A binder for this site on HI_1333, an RNA-binding protein from Haemophilus influenzae, faces a mixed chemical problem. The helices combine greasy side chains, which are best hidden from water, with charged ones, which are costly to bury without a partner. Beside them, a glycine-rich loop offers little side chain to grip.

Target sequence: MTTLSTKQKQFLKGLAHHLNPVVMLGGNGLTEGVLAEIENALNHHELIKVKVAGADRETKQLIINAIVRETKAAQVQTIGHILVLYRPSEEAKIQLPRK

The binder is a nanobody, and the model cannot place its starting version on the target with confidence.

Starting sequence: EVQLVESGGGLVQPGGSLRLSCAASGRTSSIWQMAWFRQAPGQEREFVAGIIWSGGSTLYADSVRGRFTNSRDNSKNTLYLQMNSLRAEDTAVYYCAAARALSLNLLPNLETYSYWGQGTLVTVSS

Backbone model:
């Protein structure tokens, strides 16, 4: 489980501001294939946006919770239908500020 | 490798009740949704009721809405189907199914489910 300080979350929010979603969930919700896409994206980019569209508020929260649980990524931010996730890779491409 | 075992089927009079159970074992963390399907002789397997495992959101086929209730016991990894006000047309083999999918739209979709139980027979007859 990736744990972030308030300072680190604000840093990541700033980096994420101009990113476009790299994974989009539609009417088929969260599937094994979509989860694999999210895993690959986290490994390549460390910080990603996932769009969770087409679901009511309760179902959206269940999907977000499942993604966070399965990937062990940090939930940096959730705004509307956009989930911002961070998970460091072994290459440590993003340098976080000190806690 | 998830295994599903149904129980609770039997013979019941019209208007009666039965409670079906589906016990899941193995890699149960791979189960994100479960459903009951049924198949009468000469018919295609049809959706009865489904549930999103983590949140408990449920969907029912129109033919059973108001009479059947889906529920779960996460501590025992068991799905229940409470069937009330049973009718002759509810006679079927009832199957439990599970999938690594989290989608209300796909709850009724037979092809979504990778894991199936053996079925339990429900007969509604005078």

Residues are numbered sequentially along each chain, not by an antibody scheme, and mutations are always in the nanobody. All structures and binding effects here are computed, and none has been checked by experiment.

## Variant 1: S57L+A101V

S57L+A101V is expected to enhance affinity greatly over the starting design. The nanobody now has a defined position, with L57 in CDR2 resting against the target's E58 and V101 in CDR3 grazing its N28, L30 and T31. Both mutations add nonpolar surface, which may help seat the loops, though this variant cannot divide the credit. It becomes the best design so far, and both mutations carry forward.

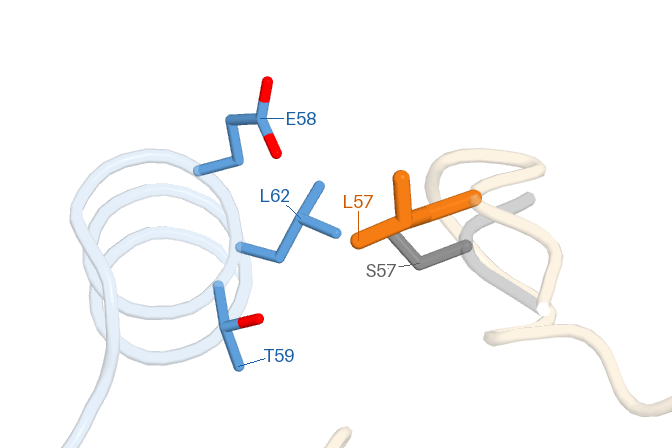
S57L near target residues E58, T59 and L62, with the old side chain in gray, the new one in orange and the target's residues in blue. These views use one predicted model apiece and draw its polar contacts as dashes; the description keeps to bonds found in a majority of the models.

## Variant 2: V101P

With V101P, computed binding goes down sharply. Valine lightly touches the target's N28, L30 and T31, whereas the proline variant has no reliable placement. Proline restricts the backbone and removes an amide hydrogen, which may distort CDR3 where it meets the target loop. V101 stays.

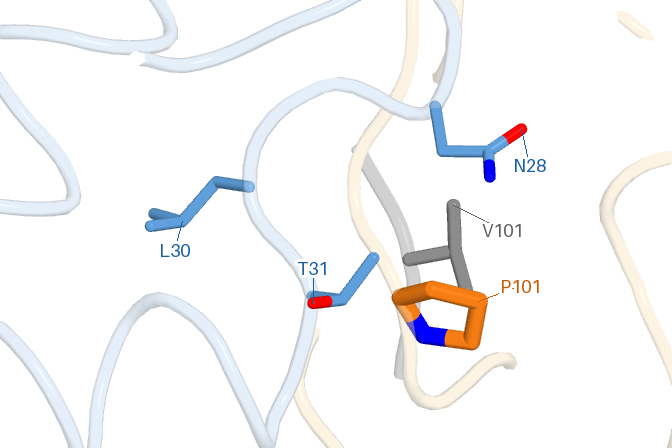
V101P beside target residues N28, L30 and T31.

## Variant 3: I52G

I52G makes the nanobody far less likely to bind, by the model. I52 in CDR2 lies against L62 on a target helix, and with glycine there the docking becomes uncertain. Removing the side chain probably uncovers a hydrophobic patch and loosens the loop, so isoleucine is kept.

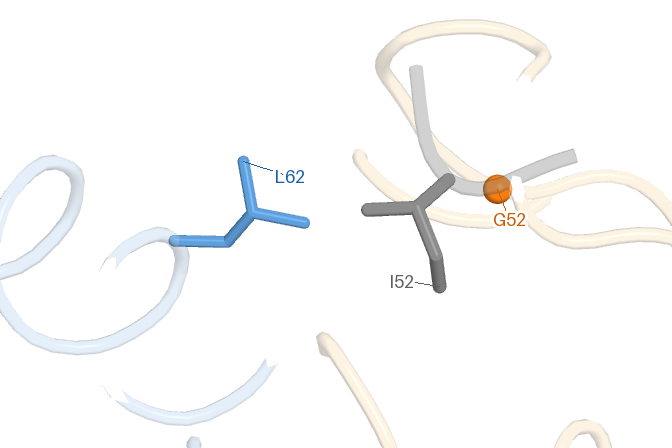
I52G next to the target's L62.

## Variant 4: L102F

L102F is expected to reduce affinity severely. L102 in CDR3 has two jobs: its backbone hydrogen-bonds to that of the target's L30, and its side chain nestles against L62 and I63. With phenylalanine, the model finds no convincing complex. The ring is hydrophobic too, but probably too broad and rigid for this space. Leucine remains.

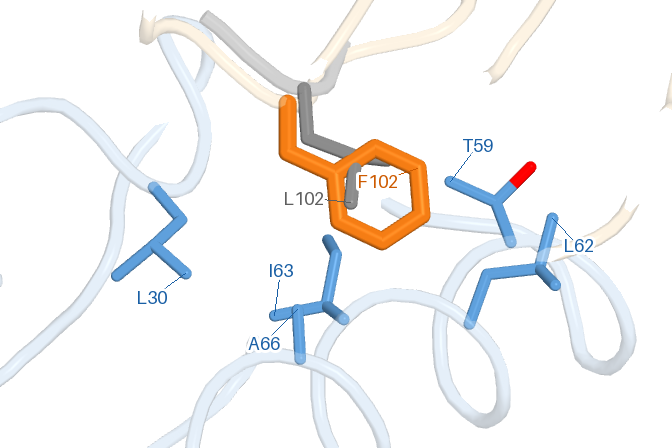
L102F among target residues L30, T59, L62, I63 and A66.

## Variant 5: S54T+S103F

Computed binding falls a long way with S54T+S103F, and both serines are retained. S54 in CDR2 only brushes the target's L62 and R69, while S103 in CDR3 hydrogen-bonds to the backbone of its G27. The double mutant cannot be placed reliably. Trading a hydroxyl for a bulky ring at 103 is a plausible cause, but threonine at 54 may contribute.

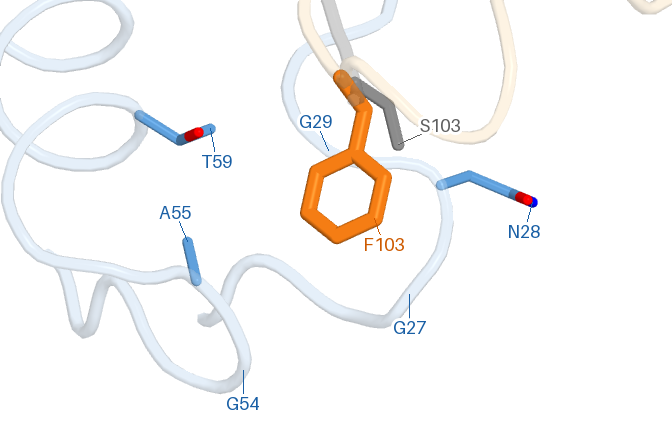
S103F near target residues G27, N28, G29 and G54.

## Variant 6: V101N+L102F

By the model, V101N+L102F is much less likely to bind, and neither mutation is kept. V101's light contact with the target loop and L102's hold on target residues L30, L62 and I63 give way to an uncertain arrangement. L102F does this by itself in variant 4, so we learn only that asparagine at 101 does not rescue it.

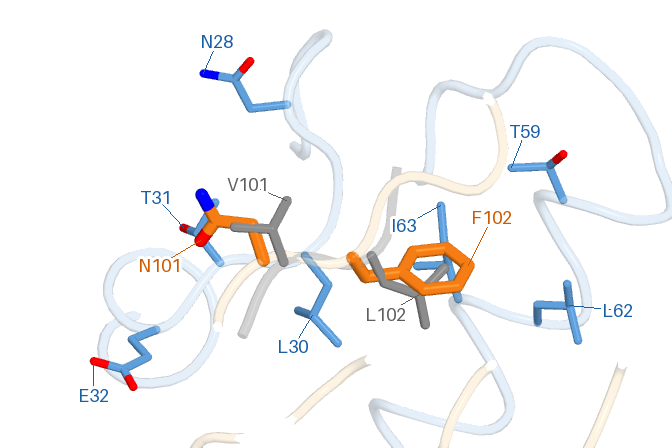
V101N+L102F near target residues N28, L30, T31, L62 and I63.

## Variant 7: L102S

L102S brings a large drop in computed binding and is discarded. Serine could in principle keep the backbone hydrogen bond to the target's L30, but it cannot cover L62 and I63 as leucine does, and no dependable docking emerges. Together with L102F, this suggests that the position needs nonpolar bulk of a particular size.

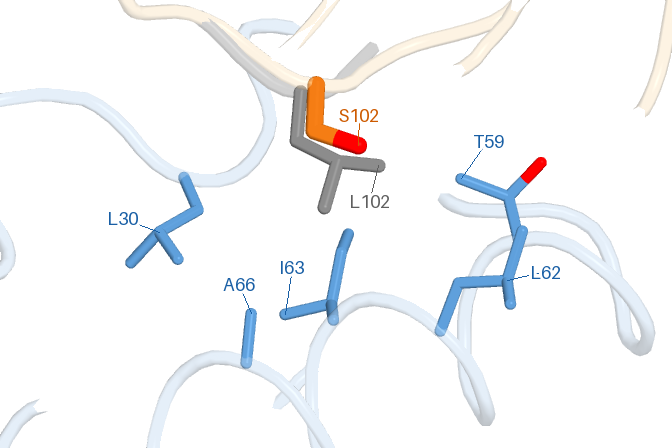
L102S, laid onto the earlier design's pose, among target residues L30, L62 and I63.

## Variant 8: G55K

A steep reduction in affinity is expected from G55K. G55 in CDR2 just reaches the target's L62, and with lysine the model loses confidence in the complex. Although the acidic E58 is nearby on the target, a long charged side chain may crowd L62, or the loop may need glycine's backbone freedom. Glycine stays.

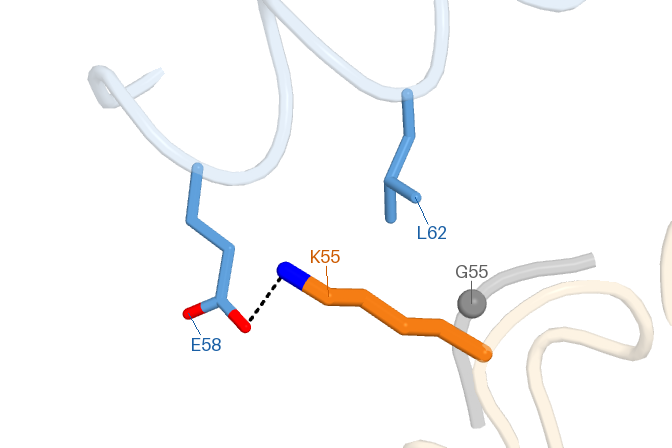
G55K near the target's E58 and L62.

## Variant 9: V101T

Computed binding goes down with V101T, so valine is retained. Threonine has nearly the same shape, with a hydroxyl in place of one methyl group, yet the nanobody no longer settles clearly on the target. Valine's contact with target residues N28, L30 and T31 is light, but its nonpolar character appears to matter.

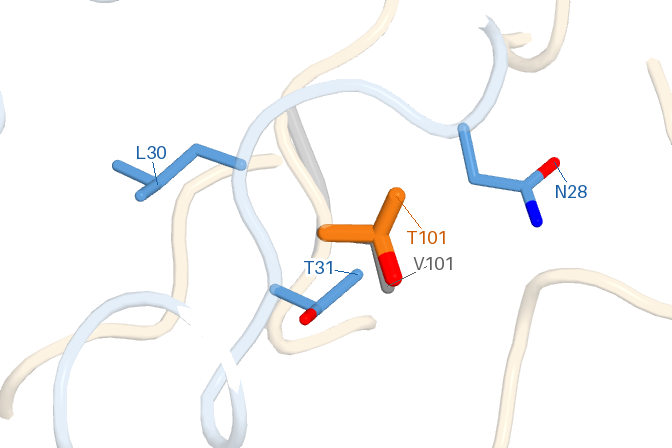
V101T beside target residues N28, L30 and T31.

## Variant 10: N105G

N105G leaves the nanobody less likely to bind, by the model. N105 in CDR3 skims the target's G27 and G54, while glycine makes no lasting contact. Elsewhere, the nanobody's S30 gains hydrogen bonding to the target's E70 through its backbone and side chain, evidently without making up the loss. The added flexibility may unsettle CDR3, and N105 is kept.

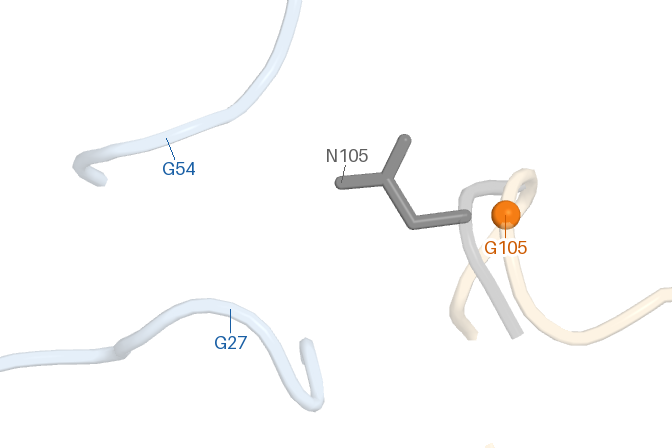
N105G near the target's G27 and G54.

## Variant 11: W32V+R100S

W32V+R100S is expected to reduce affinity drastically and is set aside. W32 in CDR1 spreads across the target's L30, T31, L35 and E70. R100 in CDR3 lies along the target's E32 and forms salt bridges with it and E70. With both side chains shortened, no trustworthy complex remains. Broad packing and charge pairing are removed together, so their separate worth is unknown.

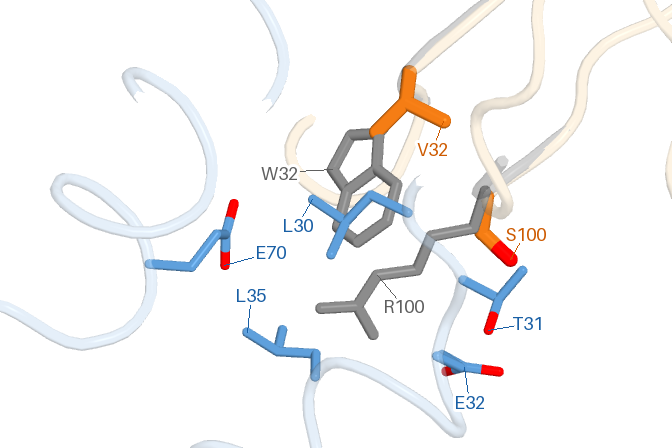
W32V+R100S, laid onto the earlier design's pose, near target residues L30, T31, E32, L35 and E70.

## Variant 12: L102I

With L102I, computed binding goes up. The backbone hydrogen bond to the target's L30 persists, while the side chain shifts its packing from L62 and I63 to L30 and I63. The neighboring V101 also settles more firmly against the target's T31. Isoleucine has leucine's size but branches nearer the backbone, which seems to fit the target loop more snugly. This is now the best design so far, and I102 carries forward.

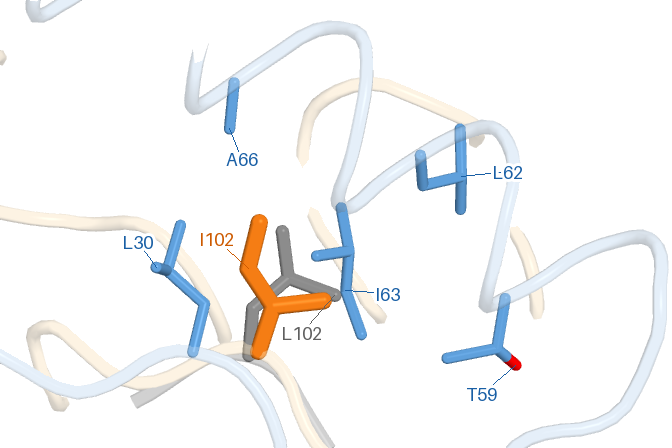
L102I among target residues L30, T59, L62, I63 and A66.

## Variant 13: G55A+I102L

G55A+I102L is expected to reduce affinity, and neither mutation is adopted. Alanine at 55 presses on the target's L62, which glycine only grazes. Leucine at 102 keeps the backbone hydrogen bond but moves its packing from the target's L30 back to L62, still touching I63. Undoing the previous gain could account for the decline; whatever alanine contributes, it does not compensate.

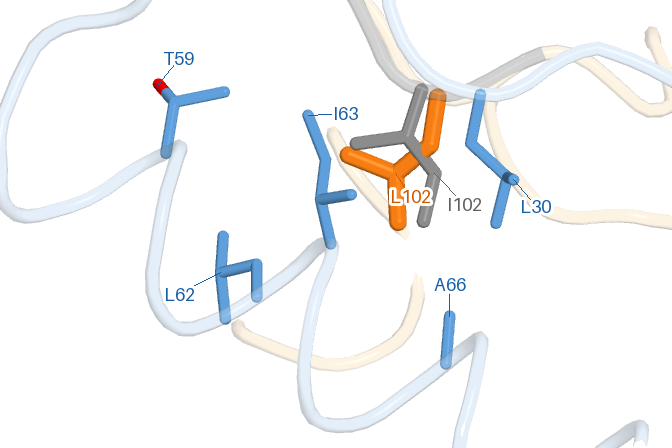
I102L among target residues L30, L62 and I63.

## Variant 14: V101A

The model makes V101A less likely to bind. Valine sits against the target's T31, whereas alanine only just reaches L30, probably leaving a gap. Because this reverses one mutation of variant 1 on its own, it shows that valine contributes, at least alongside I102. V101 remains.

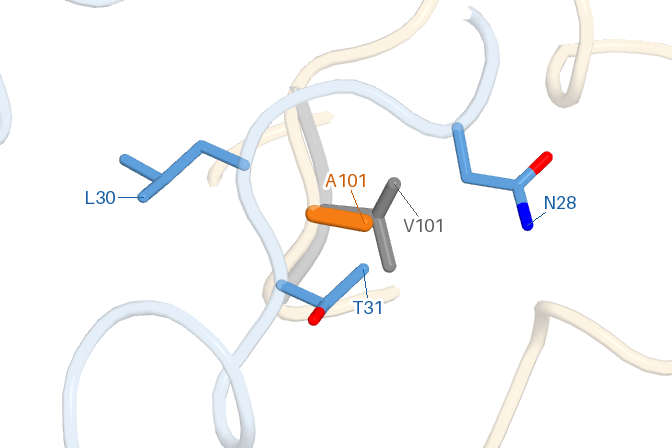
V101A beside target residues N28, L30 and T31.

## Variant 15: L104R

L104R is expected to enhance affinity. Leucine and arginine at this CDR3 position both make only glancing contact with the target's D56 and T59, so the contacts do not explain the gain. A positive charge may suit the acidic surroundings better than an exposed leucine, though no salt bridge appears. R104 joins the best design so far.

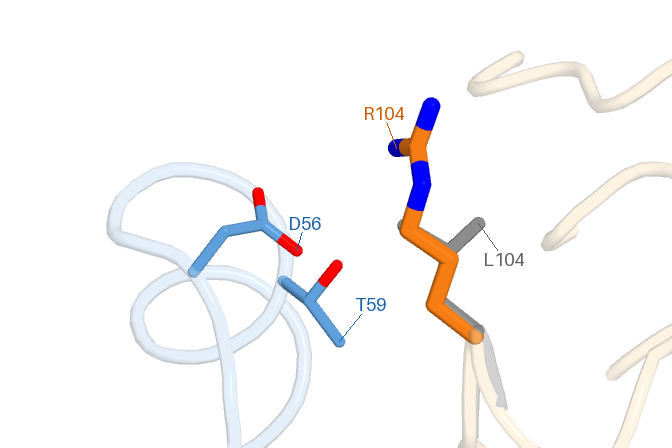
L104R near the target's D56 and T59.

## Variant 16: V101W

V101W sends computed binding down steeply. Tryptophan keeps valine's contact with the target's T31 and adds a hydrogen bond to the backbone of N28, so the contacts alone would suggest the opposite. The large ring may strain the fit between CDR3 and the target loop, a reminder that an extra hydrogen bond need not be a net gain. Valine stays.

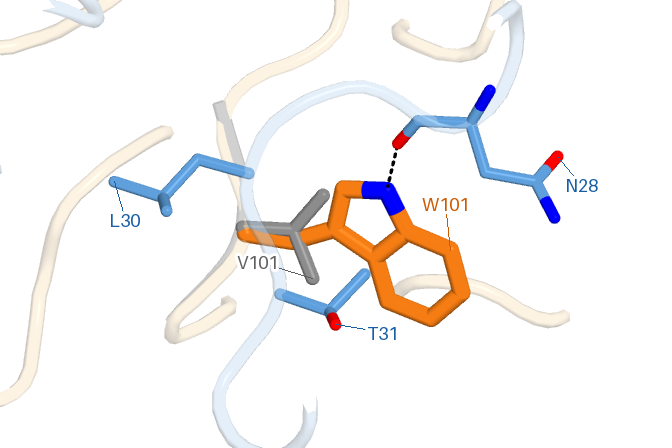
V101W beside target residues N28, L30 and T31.

## Variant 17: I52L

With I52L, the nanobody is far less likely to bind, by the model. Leucine retains isoleucine's contact with the target's L62 and also reaches T59, while I102 picks up contact with L62. These additions do not explain the loss. Since glycine also fares poorly at 52, both isoleucine's bulk and its branching may be needed to seat CDR2, and it is kept.

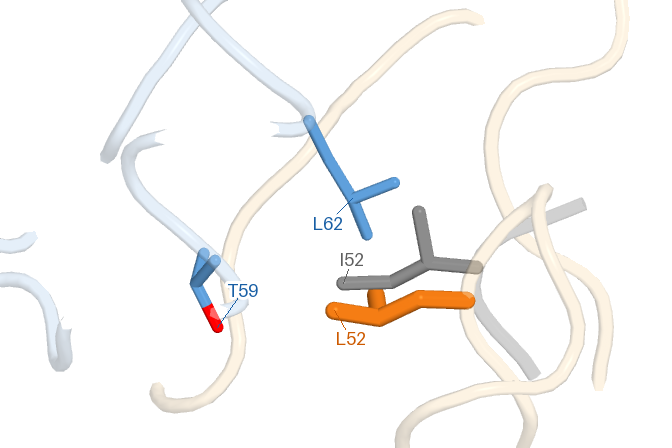
I52L next to the target's T59 and L62.

## Variant 18: I102H

A large loss of affinity is expected for I102H. Isoleucine fits against the target's L30 and I63 while its backbone bonds to L30, but the histidine variant has no well-defined placement. A flat, polar ring probably matches neither the shape nor the chemistry of this hydrophobic spot, in keeping with the phenylalanine and serine results. I102 is retained.

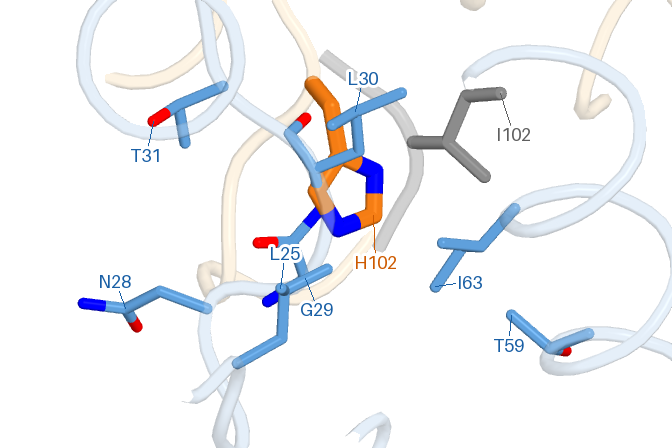
I102H, laid onto the earlier design's pose, near target residues L25, L30, T59 and I63.

## Variant 19: S103I

Computed binding goes down heavily with S103I, so serine remains. S103 hydrogen-bonds to the backbone of the target's G27 and tucks against N28; with isoleucine, the model cannot dock the nanobody convincingly. This single mutation, consistent with variant 5, suggests that a small polar side chain is needed so close to the target's backbone.

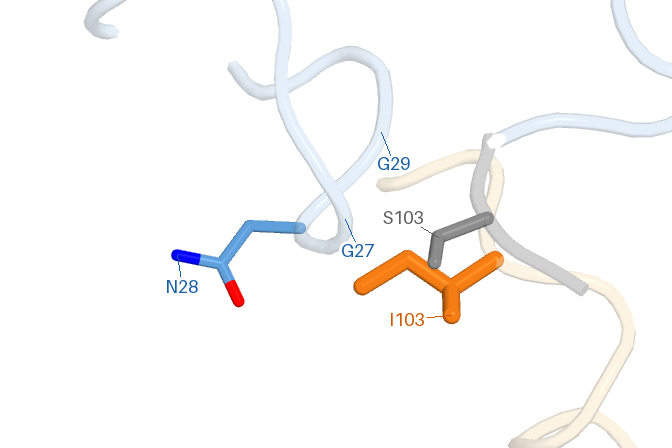
S103I near target residues G27, N28 and G29.

## What this target wants from a binder

The best design overall is variant 15, carrying S57L+A101V+L102I+L104R. It is predicted to bind far better than the start, with a confidently modeled interface.

Final sequence: EVQLVESGGGLVQPGGSLRLSCAASGRTSSIWQMAWFRQAPGQEREFVAGIIWSGGLTLYADSVRGRFTNSRDNSKNTLYLQMNSLRAEDTAVYYCAAARVISRNLLPNLETYSYWGQGTLVTVSS

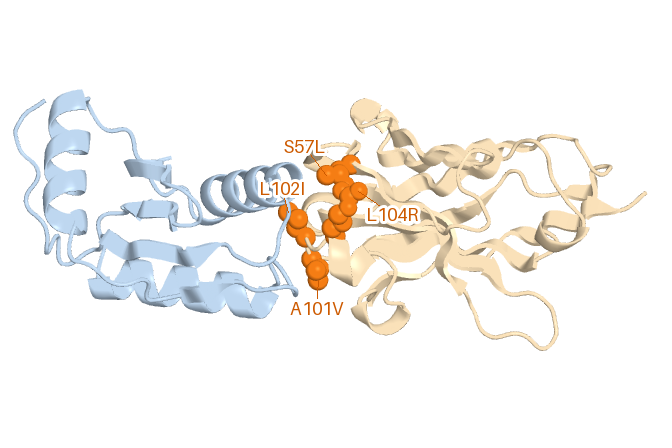
The whole final complex, with the target in pale blue, the nanobody in pale orange and the side chains that differ from the start as orange spheres.

The predictions favor a CDR3 that follows the target loop closely. At its center, I102 bonds backbone to backbone with the target's L30 and fills the space by L30 and I63 with a branched aliphatic side chain. On either side, a compact nonpolar V101 meets the target's T31, and a small polar S103 hydrogen-bonds to the backbone of G27. In the final model, N105 also bonds to that backbone and L106 leans on the target's N28. Arginine is preferred to leucine at 104, near the target's D56.

On the helices, the modeled interface uses aliphatic I52 and L57 to cover the target's L62, with L57 also meeting E58. W32 supplies a broad aromatic face for target residues L30, T31, L35 and E70, while R100 lies along E32 and pairs its charge with E70. These two are tested only as a pair.

The predictions argue against rings or serine at 102, bulky hydrophobic residues at 103, lysine at 55, glycine at 52 or 105, and making 101 smaller, much larger, polar or proline. Even the swap between leucine and isoleucine matters at 52 and 102, so the model favors side chains of the right shape over those that merely touch more of the target.